# Side-chain replacements in a minibinder against the XerC core-binding domain

A tryptophan near the end of the target sequence marks a largely helical site on the core-binding domain of the tyrosine recombinase XerC from Xanthomonas campestris pv. campestris. The binder is a 93-residue minibinder that faces this site with its third and fourth helices. All structures and outcomes here are computed, and none is confirmed by experiment.

Target sequence: DATLSAVEPFLAHLQIERQVSAHTLDAYRRDLAALIGWASAQGSEDVAQLDSAQLRKFVTAEHRRGLSPKSLQRRLSACRSYYAWLL

Starting binder, the first running best: MSDEEIKRKFREIIREVDGFDAEELMRATEEVMEIMEGKPSLRRQLRQLERSYRIFRRALGKAKSPEGKREEVEKNKEFLKAIGRWVIDLLSR

Co-folded model of the target and the binder:
Amino acid sequence: DATLSAVEPFLAHLQIERQVSAHTLDAYRRDLAALIGWASAQGSEDVAQLDSAQLRKFVTAEHRRGLSPKSLQRRLSACRSYYAWLL
Amino acid sequence: MSDEEIKRKFREIIREVDGFDAEELMRATEEVMEIMEGKPSLRRQLRQLERSYRIFRRALGKAKSPEGKREEVEKNKEFLKAIGRWVIDLLSR
Repeated sequence: DATLSAVEPFLAHLQIERQVSAHTLDAYRRDLAALIGWASAQGSEDVAQLDSAQLRKFVTAEHRRGLSPKSLQRRLSACRSYYAWLL
Repeated sequence: MSDEEIKRKFREIIREVDGFDAEELMRATEEVMEIMEGKPSLRRQLRQLERSYRIFRRALGKAKSPEGKREEVEKNKEFLKAIGRWVIDLLSR
């Protein structure tokens, strides 16, 4: 039950500046919430500080959980978009 | 300014910003950007707020109607609140 505070400005950016549809915004929110939940379970309180090794572990965990390749690709794309925005 | 003072400032803004007009919003945003500039741990948050503010000022200047201007103001209020919640959480660790 980690807070979404670290990703909320990014979601606002998507809505305001890129004007993504409500469905697209919901998908981003769900994908980043999964990342936050995973990070919290690993003891990481700030997803903005995750490194590439931790992101690789997240992807592996999602794959093991049975996510389809298409769903995994969408989730990874959402995460990459978030970290590109942070830069 | 202490972390507690910064958090109190953002809590006030989050509470009150929905009632701001454009000038009040710009003043409040510039004030908190100045506060954040003095706190290196908020560099990432400041960068995103500065970028959003620049885009907002440009969009506000291009708006052709009072309705268009109001829309831009409301969107920027939401971004400022989101940044504020992020800052408050970061400083609460």

Mutant 1. R47P+D89I alters R47 in helix 3, which grazes target L86 and L87, and D89 in helix 4, which hydrogen-bonds to target T3 and S5. If the pair is introduced, predicted binding weakens sharply, and no reliable pose emerges. Isoleucine cannot supply those hydrogen bonds, and proline may distort the helix, so either could be responsible.

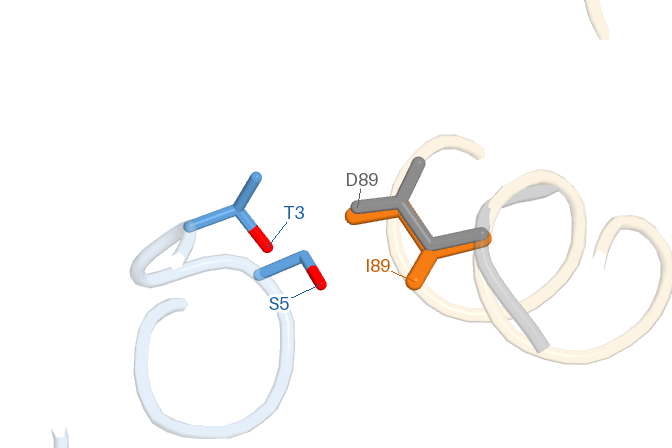
D89I overlaid on the starting pose near target T3 and S5, with the old side chain gray, the new one orange and target residues blue. The close-ups each come from a single predicted structure, whose polar contacts are dashed; some don't hold up in repeat predictions, and the text doesn't count them.

Mutant 2. Q48K+W86R changes Q48 in helix 3, which hydrogen-bonds to and rests against target W85, and W86 in helix 4, which covers target S5, A6, P9 and L86. This mutant is predicted to bind far more loosely. Its placement is uncertain, but positive charges plausibly suit this largely nonpolar surface poorly.

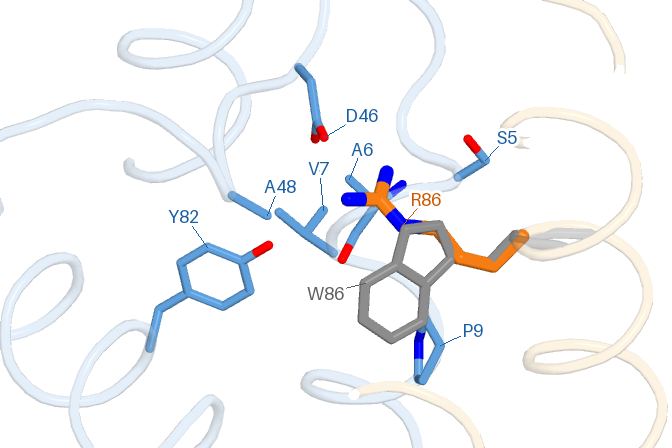
W86R overlaid on the starting pose near target S5, A6 and P9.

Mutant 3. W86Q is worth a look because it alters only the binder tryptophan lying over target S5, A6, P9 and L86. It greatly impairs modelled binding and leaves no dependable pose. The broad indole ring probably provides packing that a smaller, polar glutamine cannot.

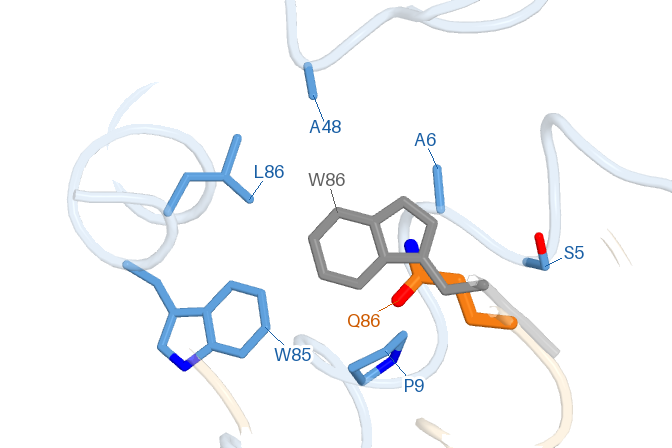
W86Q beside target S5, A6, P9 and L86.

Mutant 4. K75E+R93K replaces K75 in helix 4, which leans on target I16, and the terminal R93, which hydrogen-bonds to the backbone of target E45. In this mutant the computed interaction is weakened. The new contacts are unresolved; glutamate may offer I16 less hydrocarbon, or lysine may reach E45 less well.

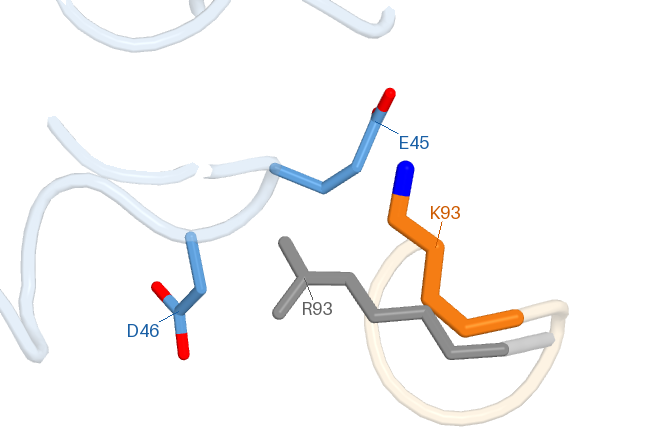
R93K beside target E45 and D46.

Mutant 5. F79Y+R85Y lies in helix 4, where F79 contacts target P9 and W85, and R85 forms a salt bridge with target E8. Relative to the running best, predicted binding deteriorates, and the binder cannot be placed with confidence. Burial of a hydroxyl at position 79 and loss of the charge pair are both possible causes.

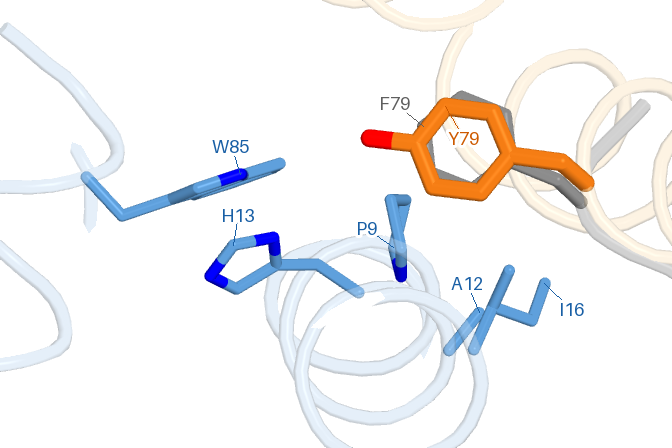
F79Y among target P9, A12, H13, I16 and W85.

Mutant 6. Q48W+R93A exchanges the side chains that hydrogen-bond to target W85 and E45, respectively. Introducing both gives a steep decline in expected binding. No trustworthy pose shows why, although a large ring at position 48 may crowd target W85, and alanine lacks arginine's hydrogen-bond donors.

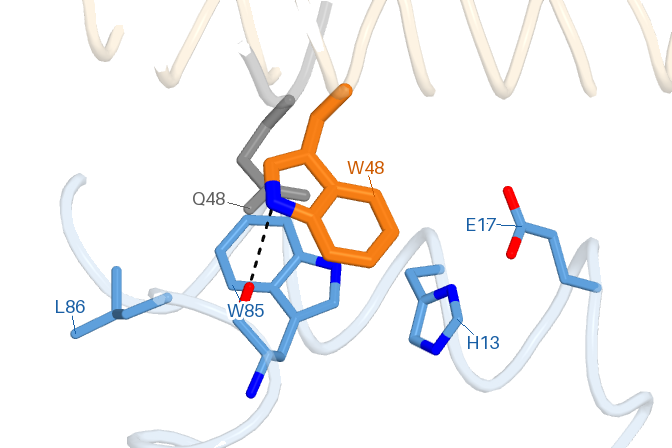
Q48W near target H13, E17, W85 and L86.

Mutant 7. R44A+R51V affects helix 3, where R44 brushes target A48, Q49 and L86, and R51 pairs with target E17. If both arginines are replaced, predicted binding weakens greatly, with no settled pose. Short nonpolar side chains may lack the necessary reach and polarity. The starting binder remains the running best.

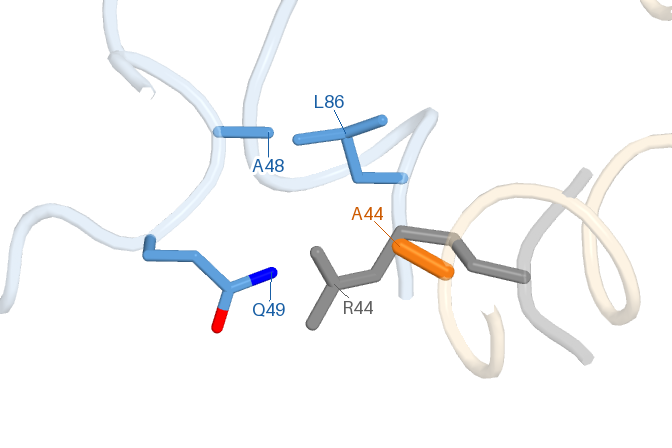
R44A near target A48, Q49 and L86.

Mutant 8. Q48P replaces only the glutamine that hydrogen-bonds to the side chain and backbone of target W85. The mutant is predicted to bind more tightly and becomes the running best. Proline gives up those bonds but still lies against W85, suggesting that a compact nonpolar residue fits here. Binder R51 now bonds to that tryptophan's backbone, and binder R44 and W86 meet target A48, while the salt bridges to target E8 and E17 disappear.

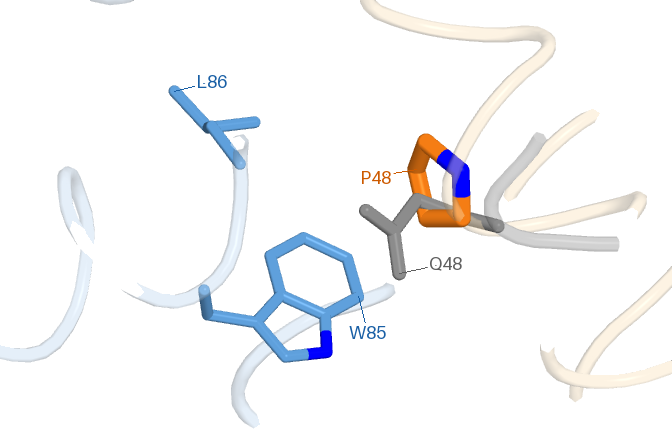
Q48P beside target W85 and L86.

Mutant 9. S52T+E78V changes S52 in helix 3, which only skims target E17, and E78 in helix 4, which has no lasting target contact. The pair greatly improves computed binding and is carried forward with Q48P. T52 hydrogen-bonds to target H13 and W85 and nestles against H13 and I16, whereas V78 just grazes target A12. Binder P48, I55 and K75 also gain contacts with target L86, I16 and Q15, respectively, although binder W86, D89 and R93 lose some packing. Threonine's combination of hydroxyl and methyl is a likely contributor, but neither replacement is tested alone.

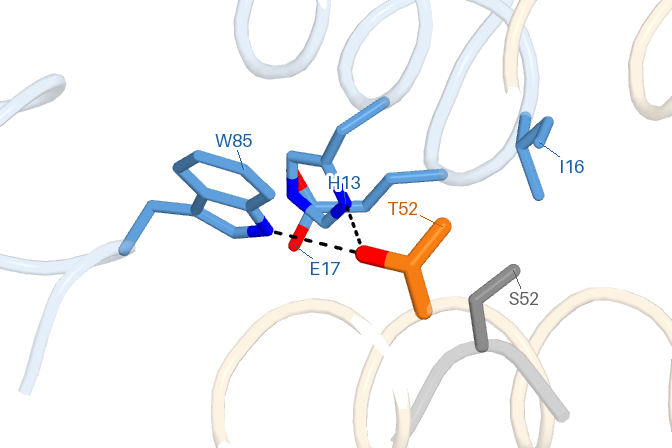
S52T among target H13, I16, E17 and W85.

Mutant 10. T52V+I55V alters T52, bonded to target H13 and W85, and its helix 3 neighbor I55, which touches target I16. In this mutant the modelled interaction is much weakened. Neither valine keeps a stable contact, and binder K75 loses target Q15. Valine resembles threonine in shape, which points to the missing hydroxyl, although the shorter side chain at position 55 may also matter.

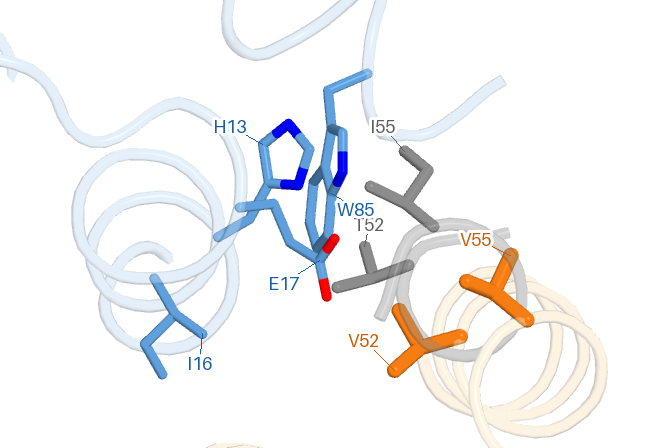
T52V+I55V near target H13, I16, E17 and W85.

Mutant 11. K75F+F79V replaces K75, which contacts target Q15 and I16, and F79, which sits among target P9, A12, H13, I16 and W85. Against the running best, predicted binding deteriorates severely, leaving no credible pose. Valine probably underfills the space, and a phenyl ring cannot reproduce lysine's hydrogen bond to the Q15 backbone.

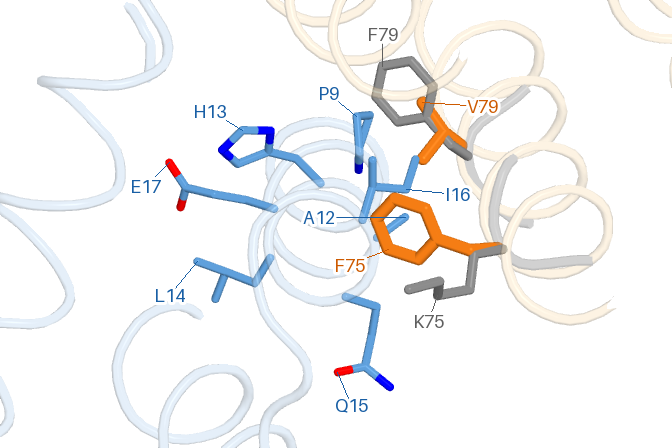
K75F+F79V overlaid on the earlier pose near target P9, A12, H13, Q15 and I16.

Mutant 12. P48Y+E71S changes P48, which rests on target W85 and L86, and E71 in helix 4, which makes no persistent contact. Introducing them brings a large decline in predicted binding. Y48 keeps those partners and hydrogen-bonds to the L86 backbone. However, binder R51 trades its backbone bonds with target W85 and L87 for the E17 salt bridge, and binder T52 loses its bond to target H13. The larger ring may displace its neighbors.

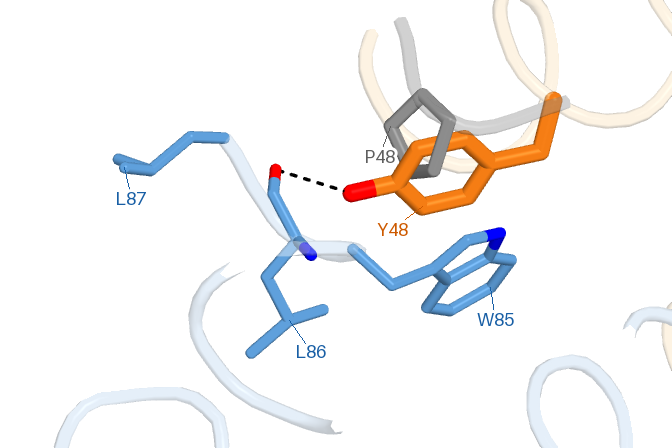
P48Y beside target W85, L86 and L87.

Mutant 13. A82M+D89Y lies in helix 4, where A82 sits against target E8 and P9, and D89 touches target A2 and hydrogen-bonds to S5. If both are introduced, computed binding weakens sharply. The pose is uncertain, but methionine may overfill a tight space, and tyrosine may disrupt the bond to S5.

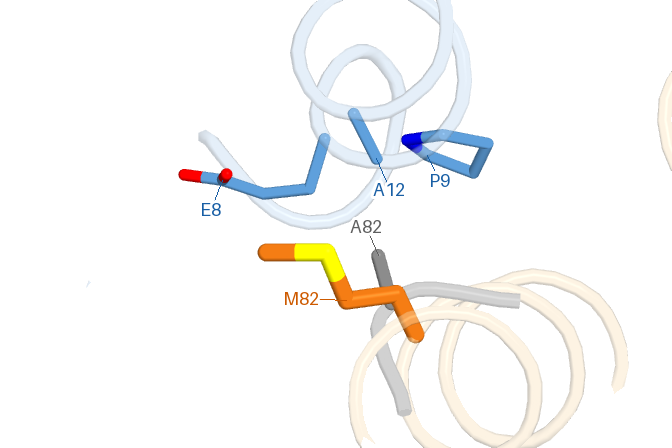
A82M beside target E8, P9 and A12.

Mutant 14. A59K lengthens a helix 3 residue that has no regular contact with the target. The mutant is predicted to bind about as well as the running best and is not retained. K59 lies against target I16 and E17 and hydrogen-bonds to their backbones. The cost of ordering and desolvating a flexible lysine may cancel these gains.

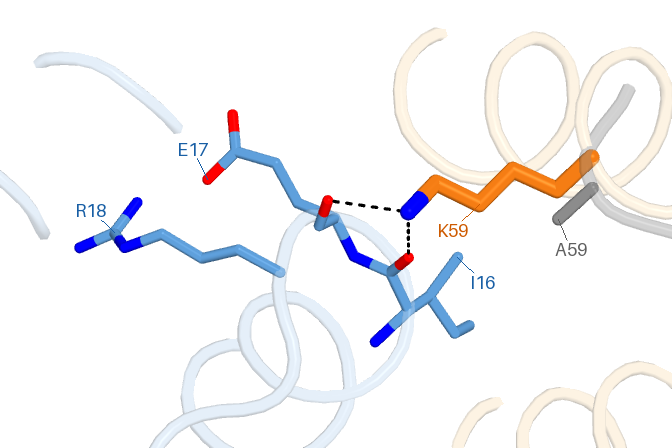
A59K near target I16, E17 and R18.

Mutant 15. R51K+R85L replaces R51, which bonds to the backbones of target W85 and L87, and R85, now in only marginal contact with target S5. The pair strongly impairs predicted binding, and no clear pose results. Lysine may be unable to span the backbone sites as arginine's forked end does, though an effect of R85L cannot be excluded.

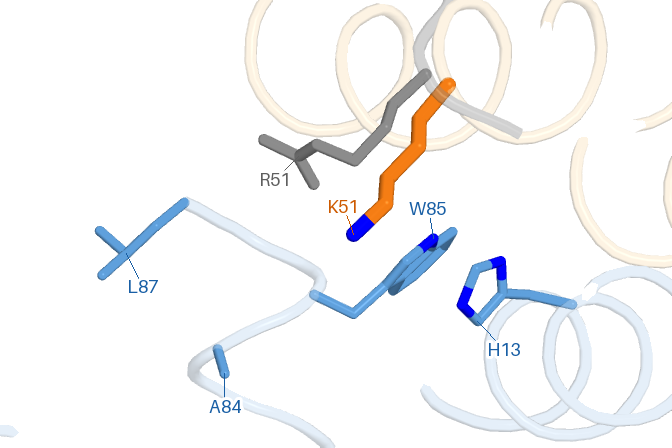
R51K overlaid on the earlier pose near target H13, A84, W85 and L87.

Mutant 16. R44Y+P48Y changes R44, lightly touching target Q49 and L86, and P48, seated on target W85 and L86. In this mutant the computed interaction is greatly weakened. Y44 meets target A48 and Q49, and Y48 reaches target P9 and W85, but binder T52 loses target H13 and binder R51 loses its bond to target L87. As in mutant 12, bulk at position 48 seems to disturb nearby hydrogen bonds.

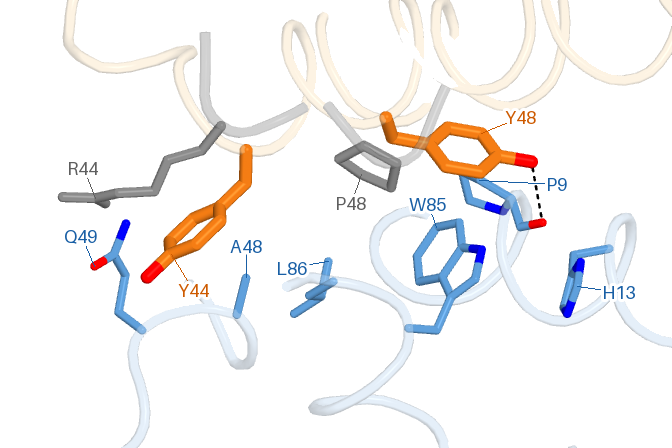
R44Y+P48Y near target P9, H13, A48, Q49, W85 and L86.

The best design overall is mutant 9, which carries Q48P+S52T+E78V. It is predicted to bind far better than the starting binder, and its interface is modelled with confidence.

Final sequence: MSDEEIKRKFREIIREVDGFDAEELMRATEEVMEIMEGKPSLRRQLRPLERTYRIFRRALGKAKSPEGKREEVEKNKVFLKAIGRWVIDLLSR

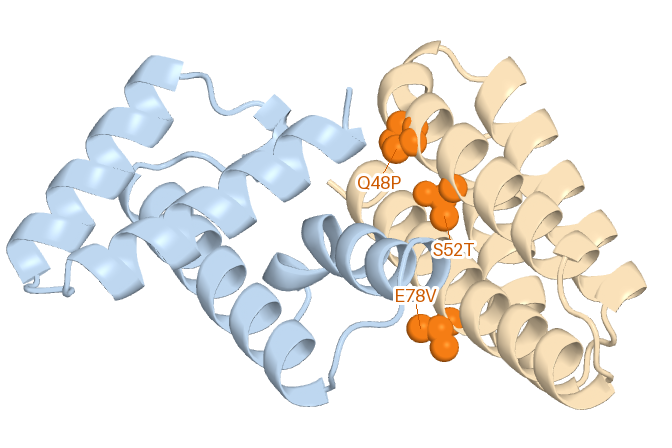
The final complex, with the target pale blue, the binder pale orange and the Q48P+S52T+E78V side chains as orange spheres.

The predictions favor a binder that covers the nonpolar surface around target P9, I16 and W85 and adds well-placed hydrogen bonds. On binder helix 4, this means aromatic F79 and W86, a small A82 and an aliphatic I83, flanked by polar contacts from K75, D89 and the terminal R93. On binder helix 3, it means a compact proline at 48, an arginine at 51 to reach the target backbone, a threonine at 52 to link target H13 and W85, and an isoleucine at 55 against target I16. Single replacements support only binder P48 and W86; the other preferences are inferred from contacts and paired replacements. The predictions disfavor shrinking the aromatic residues, placing large rings at position 48, and adding contacts at the expense of the hydrogen bonds from positions 51 and 52.